# Designing a minibinder for a flagellar FlbD family protein

The target is a flagellar FlbD family protein from Actinomycetota.

Target sequence: MILLTRLNGSELGLNPDLIERVESTPDTVIALIDGTKYVVSEPTTEVIARVIEFRARVIAAAQRHNDRIIADPAPLHLVTDRHGVAAPGTQEY

Starting binder: SPRERERTARRILRRARRVLGGEASAAELRAALEELQRHFRQQERNGLEELERSERDPAYAIRMYRLNRELVRAFRRIRRALARQ

Co-folded model of the target and the binder:
Amino acid sequence: MILLTRLNGSELGLNPDLIERVESTPDTVIALIDGTKYVVSEPTTEVIARVIEFRARVIAAAQRHNDRIIADPAPLHLVTDRHGVAAPGTQEY
Amino acid sequence: SPRERERTARRILRRARRVLGGEASAAELRAALEELQRHFRQQERNGLEELERSERDPAYAIRMYRLNRELVRAFRRIRRALARQ
């Protein structure tokens, strides 16, 4: 989970693996794989940074516990959609 | 509780895999997709509690990270299967 802030100031705990796209229009819009959308106050670069930090924390925790939970760790991809913003963690399996 | 949510998520994944592994009808594929969607919406509603638990319990965080990736993979596969119908 990553912590984000909706425009109304309420907190949002979001699973970053659900993220399909991150757009700036002019607010940051997070589009999920099921069509759900959230509008958040963080800029797109901050959302991307938090997803990267989350993945790094999971990898570090797995190594510390000698647990090979990430048997095939997907590389972080810069995925540019039609709106020019990369959505880290968006990938095809 | 976090333990109950984890058990529910594992049950949903097993059902989704069964549907993908068999000769599932379009109705069965739609039902599995809708179950996954309800699960993701409930996970979002519980997101702050899940975040707090994950900070407190790294082993839980690791298990849920793996499980969530498999659930998303199953969702995408079912969606693709329905799109071919």

Every structure and every change in binding described here is a computed prediction, not a measurement.

## E50N/F75L

Does predicted binding get worse or better with E50N/F75L? Much worse. In the starting binder, Glu50 on helix 2 rests against target Met1, and Phe75 on helix 3 covers the target's Ile33–Asp34 loop. Both replacements are smaller and may weaken these contacts, but the variant cannot be placed reliably on the target, so the cause is uncertain.

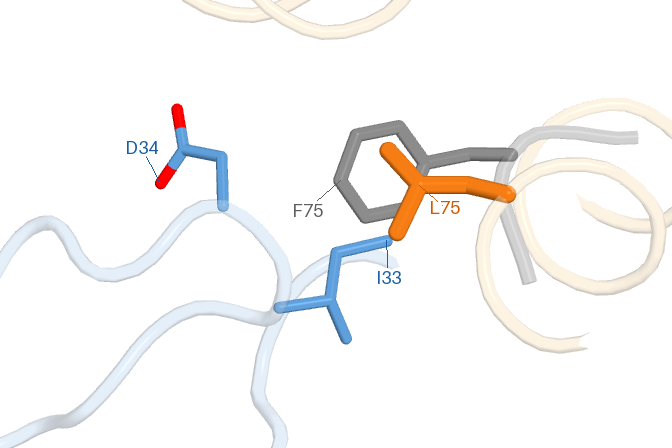
F75L beside target Ile33 and Asp34, with the old side chain gray, the new one orange and target residues blue. These views use one predicted model apiece and draw its polar contacts as dashes; the description keeps to bonds found in a majority of the models.

## E50T

Is E50T likely to make the binder stickier? No, likely less sticky. Threonine still meets target Met1, so the contacts do not explain the loss. A short, branched side chain may suit the helix less well than glutamate.

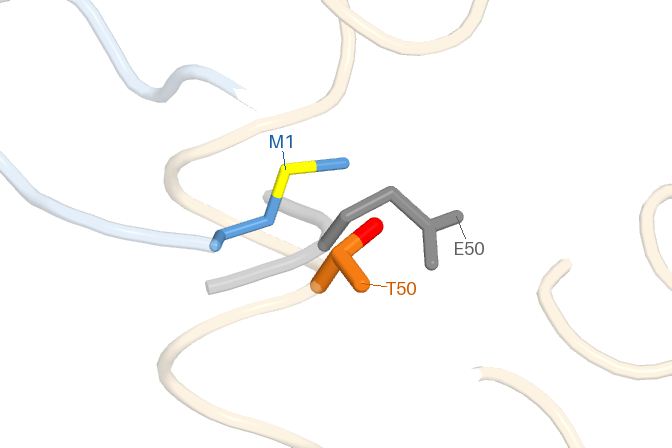
E50T beside target Met1.

## R5A/S54Q

How does R5A/S54Q alter predicted recognition of the target? Recognition improves. Binder position 5, on helix 1, makes no lasting contact with either side chain. Ser54 on helix 2 also made none, but the longer glutamine hydrogen-bonds to the backbone of target Met1, plausibly securing that chain end. Binder Arg66 also gains contact with target Ile70. This variant becomes the working design.

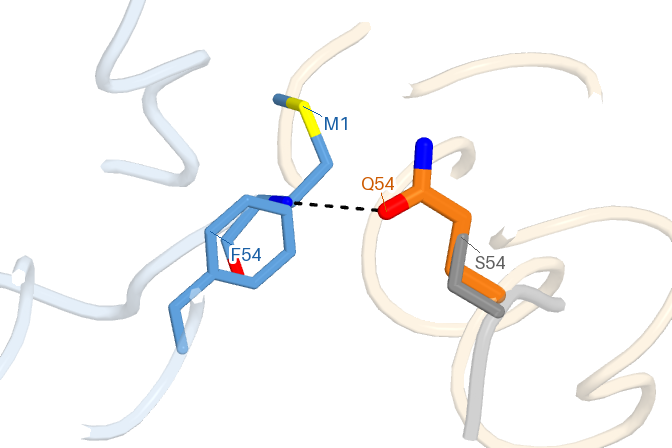
S54Q with target Met1 and Phe54.

## R69Y

Is R69Y worth pursuing? No, it is predicted to bind worse. Binder Arg69, on helix 3, hydrogen-bonds to the backbone of target Asp72, though it lies near the similarly charged target Arg55. Tyrosine removes that repulsion and leans on target Ile70, but gives up the bond, apparently a poor trade.

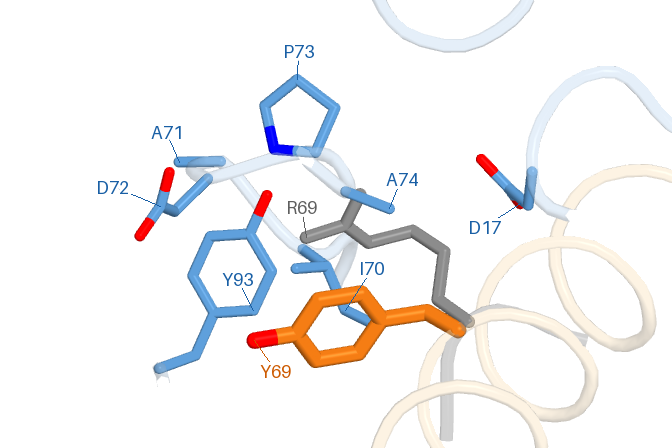
R69Y with target Asp17, Ile70 through Ala74, and Tyr93.

## G47L/R69N

Does binding get worse or better with G47L/R69N? Much worse, most likely, and no reliable complex emerges. Binder Gly47, on helix 2, only grazes target Met1 and Gly13, and there may be no room for leucine. Asparagine may also be too short to replace Arg69's bond to target Asp72.

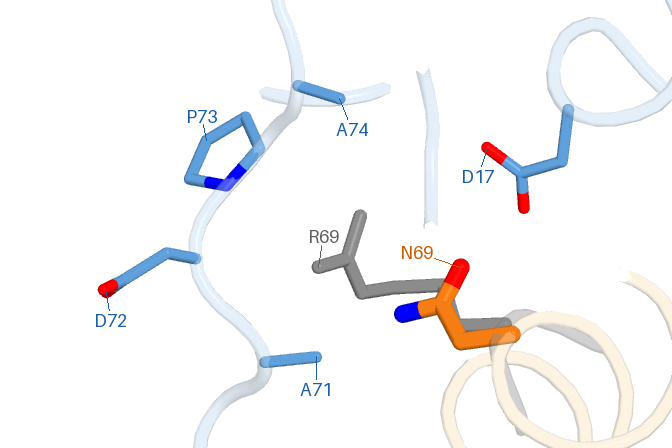
R69N with target Asp17 and Ala71 through Ala74.

## F40Y/N68E

Should F40Y/N68E make the binder stickier? No, likely far less sticky. On helix 2, Tyr40 keeps phenylalanine's contacts with target Leu18 and Ile33. On helix 3, Glu68 only brushes target Asn15, against which Asn68 sat snugly. A new salt bridge from binder Arg79 to target Glu20 does not compensate. Either a hydroxyl on a hydrophobic patch or an acid near target Asp17 could be costly.

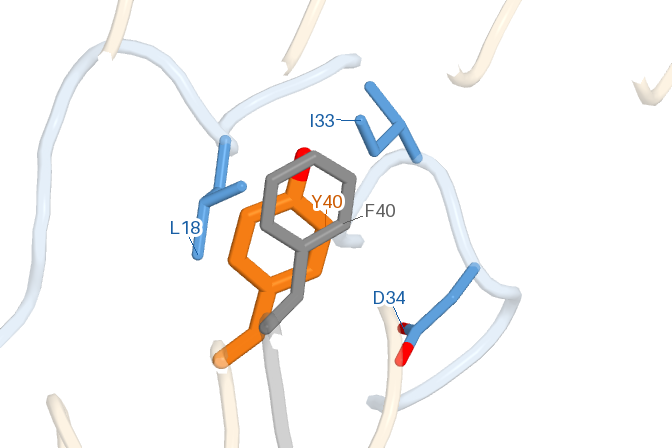
F40Y with target Leu18, Ile33 and Asp34.

## L48I/N68Q

What does L48I/N68Q do to predicted recognition? Recognition worsens. Binder Ile48, on helix 2, still meets target Glu11, and Gln68 still meets target Asn15. The Arg79 bridge to target Glu20 appears again, but binder Leu51 loses target Leu3. These conservative mutations may shift the helices enough to loosen that hydrophobic contact.

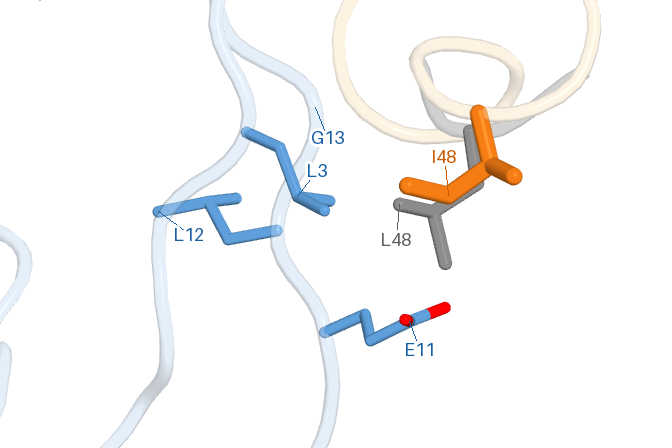
L48I with target Leu3, Glu11, Leu12 and Gly13.

## Q54S

Is Q54S worth pursuing? No, predicted binding is weaker. Restoring serine removes the hydrogen bond to the target's Met1 backbone. Binder Pro58 gains contact with target His65, and Arg69 moves clear of target Arg55, but neither makes up the loss. Because Ala5 remains, this variant isolates the benefit of Gln54.

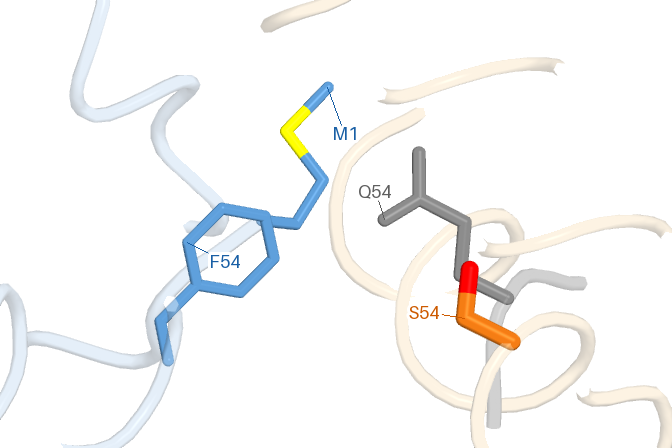
Q54S with target Met1 and Phe54.

## L51A/V72H

Is binding expected to get worse or better with L51A/V72H? Much worse, with no dependable binding arrangement. Binder Leu51 on helix 2 covered target Met1 and Leu3, while Val72 on helix 3 nestled against target Asp17 and Ile33. Alanine probably leaves a gap, and histidine may crowd its site; their effects cannot be separated.

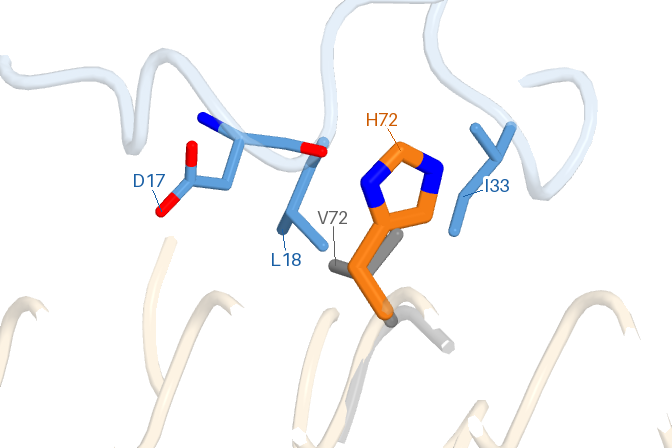
V72H with target Asp17, Leu18 and Ile33.

## F40G/R69Q

Is F40G/R69Q likely to make the binder stickier? No, likely far less sticky, and its position on the target is uncertain. Glycine removes the ring that covered target Leu18 and Ile33, and tends to destabilize helices. Glutamine may also forfeit Arg69's bond to target Asp72.

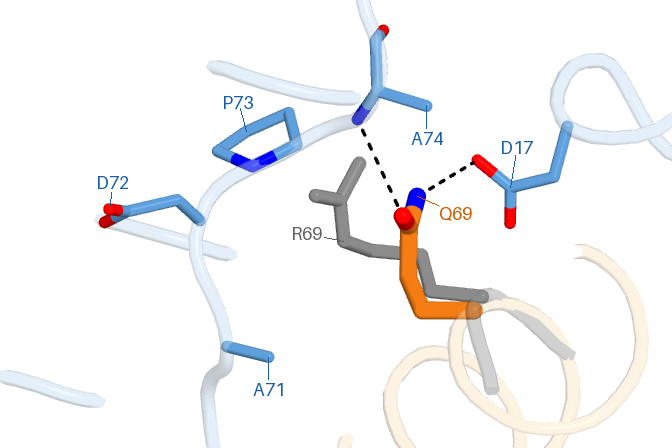
R69Q with target Asp17 and Ala71 through Ala74.

## L51K

How does L51K alter predicted recognition? Recognition improves. Lysine keeps leucine's contacts with target Met1 and Leu3, probably using its hydrocarbon stem while the charged tip stays exposed. Binder Leu48 now reaches target Leu3, and Val72 reaches target Leu18. Binder Arg66 trades target Ile70 for a salt bridge with target Asp67. The gain may come from this wider resettling, and Lys51 joins the working design.

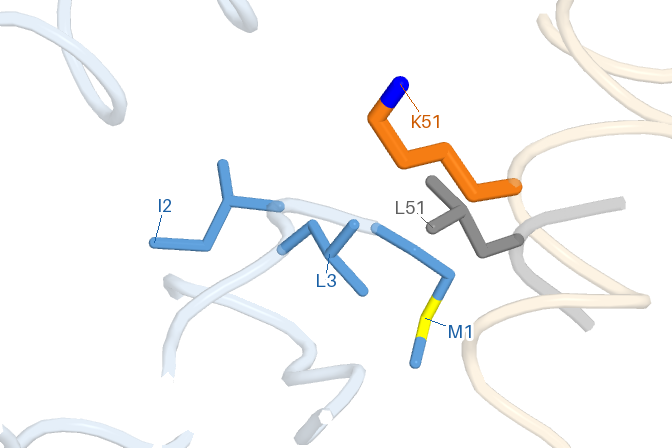
L51K with target Met1, Ile2 and Leu3.

## R66Y/R73M

Is R66Y/R73M worth pursuing? No, it is predicted to bind far worse. On helix 3, binder Arg66 formed a salt bridge with target Asp67 and a hydrogen bond to the target's Arg68 backbone, while binder Arg73 touched target Tyr93. Neither replacement holds a steady contact. Binder Leu48, Ile62 and Val72 also lose target Leu3, Asp67 and Leu18, respectively, suggesting a broad loosening.

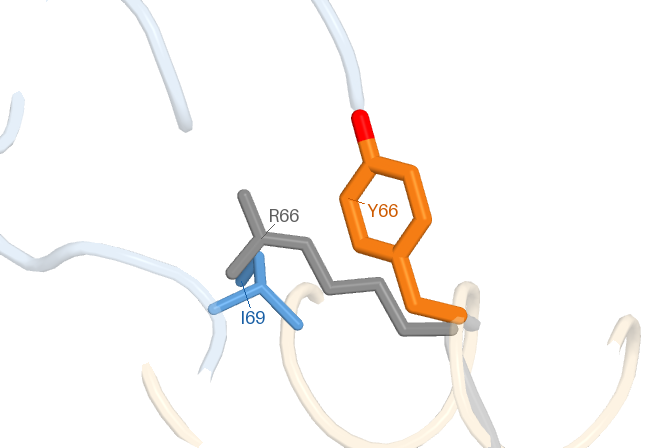
R66Y near target Ile69, with the old binder laid onto the new pose.

## R41F/V72M

Does binding get worse or better with R41F/V72M? Much worse, most likely; the complex cannot be modelled with confidence. Binder Arg41, on helix 2, made a salt bridge with target Asp34 and a hydrogen bond to target Thr36. Phenylalanine can make neither. Methionine may also overfill valine's place among target Asp17, Leu18 and Ile33.

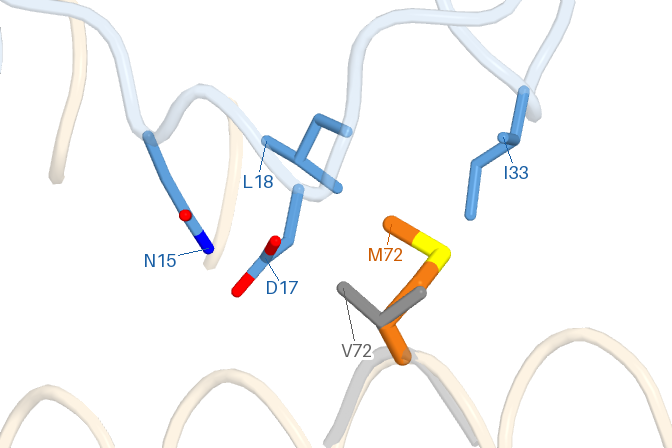
V72M with target Asn15, Asp17, Leu18 and Ile33, the variant laid onto the earlier design's pose.

## E44Q/I62V

Should E44Q/I62V make the binder stickier? Yes, likely stickier. Binder Glu44, on helix 2, touched target Leu14 and hydrogen-bonded to target Tyr38. Gln44 instead bonds to the backbone of target Gly13 and Asn15 and lies against Leu14 and Leu18. Unlike glutamate, its amide can both donate and accept hydrogen bonds, which may suit this strand edge. On helix 3, Val62 keeps target Ala61 and Ala62 and exchanges Asp67 for Ile69.

Binder Gln43 gains a bond to target Asn15, and Lys51 reaches target Ile2. Meanwhile, binder Leu48 loses target Leu3, Arg66 loses its salt bridge, and Asn68 eases away from target Asn15. Neither mutation can take sole credit, and both enter the working design.

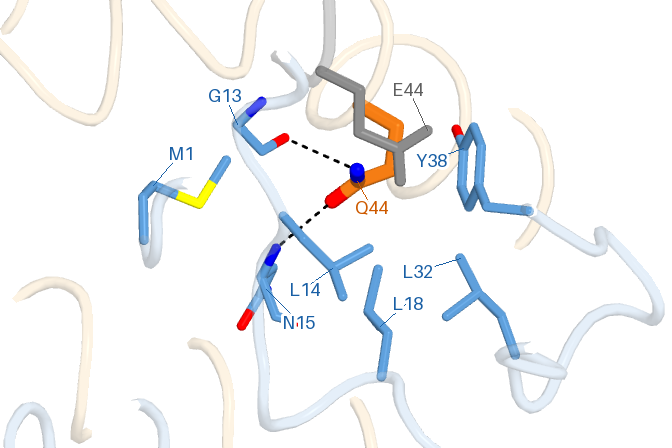
E44Q with target Met1, Gly13, Leu14, Asn15, Leu18, Leu32 and Tyr38.

## N68S

How does N68S alter predicted recognition? Recognition is essentially unchanged. Binder Asn68 now only skims target Asn15 and Asp17, whereas serine hydrogen-bonds to both. However, binder Tyr65 loses its bond to target Arg55, perhaps cancelling the gain. The working design keeps Asn68.

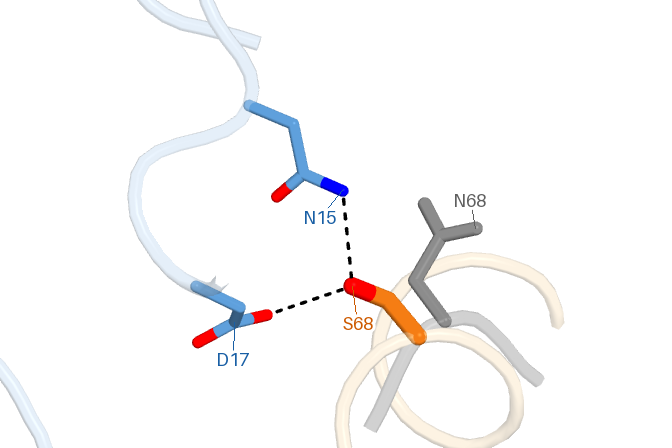
N68S with target Asn15 and Asp17.

## Y65Q/N68K

Is Y65Q/N68K worth pursuing? No, predicted binding is far weaker, with no trustworthy placement on the target. Binder Tyr65, on helix 3, lay across target Phe54, Arg55 and Val58 and hydrogen-bonded to Arg55. Glutamine lacks that broad aromatic face. Lys68 could complement target Asp17, but may be too long to fit beside target Asn15.

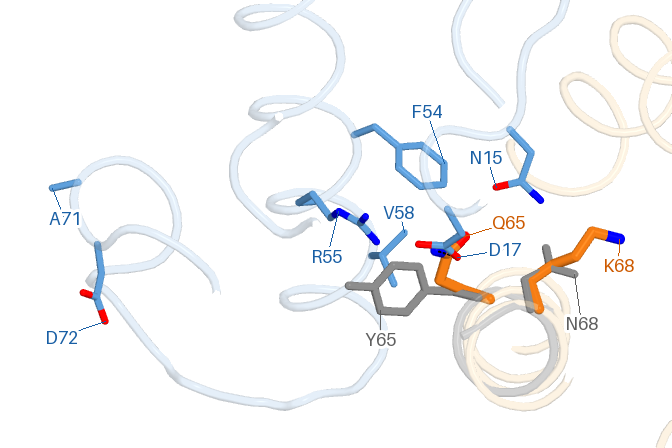
Y65Q/N68K with target Asn15, Asp17, Phe54, Arg55, Val58, Ala71 and Asp72.

## R66A/N68S

Does binding get worse or better with R66A/N68S? Most likely neither. Ser68 again bonds to target Asn15 and Asp17, and binder Tyr65 again loses its bond to target Arg55. Binder Arg66 only grazed target Ile69, and alanine makes no steady contact. Since N68S alone is also neutral, Arg66 seems dispensable here. The working design stays as it is.

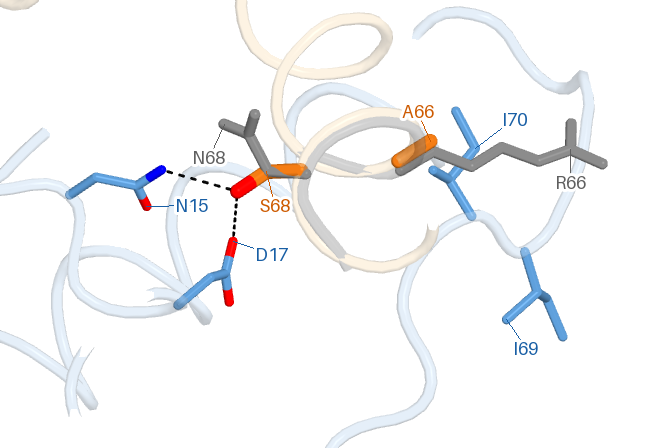
R66A/N68S with target Asn15, Asp17, Ile69 and Ile70.

## F40W/R73K

Is F40W/R73K likely to make the binder stickier? No, likely less sticky. Binder position 73 has no lasting contact before or after. Trp40 still covers target Leu18 and Ile33, and Asn68 settles against target Asp17. But binder Arg41 loses its bridge to target Asp34, Gln44 loses target Leu18, and Tyr65 loses its bond to target Arg55. The larger ring may displace its neighbors, though it is not tested alone.

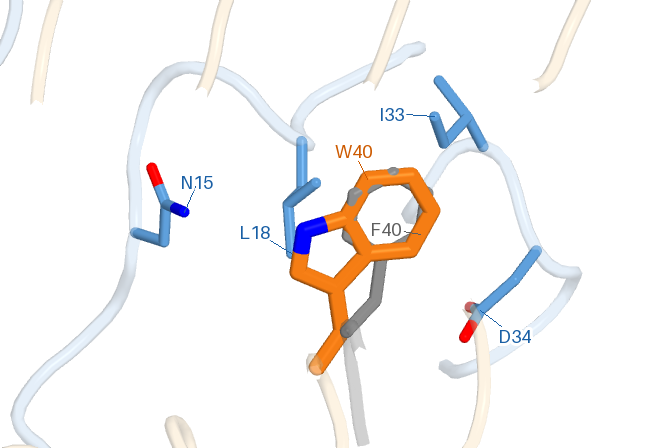
F40W with target Asn15, Leu18, Ile33 and Asp34.

## The final design

The best design carries R5A/E44Q/L51K/S54Q/I62V. Its interface is modelled with confidence, and it is predicted to bind far better than the starting binder.

Final binder: SPREAERTARRILRRARRVLGGEASAAELRAALEELQRHFRQQQRNGLEEKERQERDPAYAVRMYRLNRELVRAFRRIRRALARQ

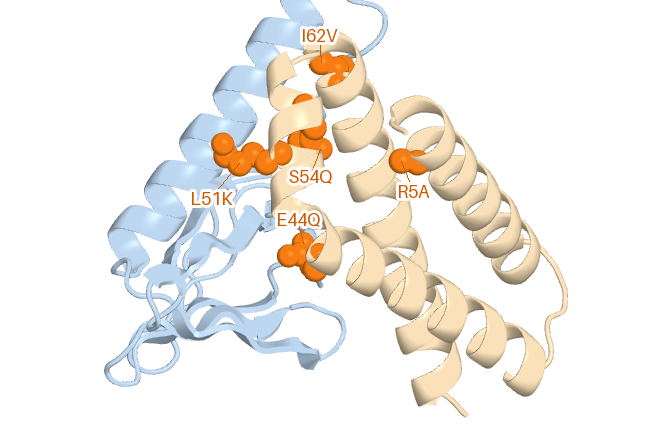
The final complex, with the target pale blue, the binder pale orange and the side chains that differ from the start as orange spheres.

## What the target wants

Along the target's first residues, the predictions favor long side chains from binder helix 2: Glu50 against Met1, Lys51 across Met1 through Leu3, and Gln54 reaching the Met1 backbone. Single mutations support all three. Nearby, binder Leu48 meets target Glu11 and Leu12, while the amides of Gln43 and Gln44 supply hydrogen bonds around target Gly13 and Asn15.

The target's Leu18 and Ile33 patch appears to prefer closely fitted hydrophobic groups, namely binder Phe40, Val72 and Phe75. At its rim, binder Arg41 pairs with target Asp34, and Arg79 bonds to the target's Ile33 backbone. Along the target's long helix, the favored design places aromatic Tyr65 over Phe54 and Val58, and compact Val62 against Ala61 and Ala62. Binder Arg69 forms a salt bridge with target Asp72 and is preferred to tyrosine.

The predictions argue against shortening binder positions 50 and 54. More tentatively, since these mutations come in pairs, they disfavor bulk at 47 and 72, resizing Phe40 or Phe75, alanine at 51, longer side chains at 68, and removing Arg41 or Tyr65. Extra hydrogen bonds alone, as with Ser68, need not improve predicted binding.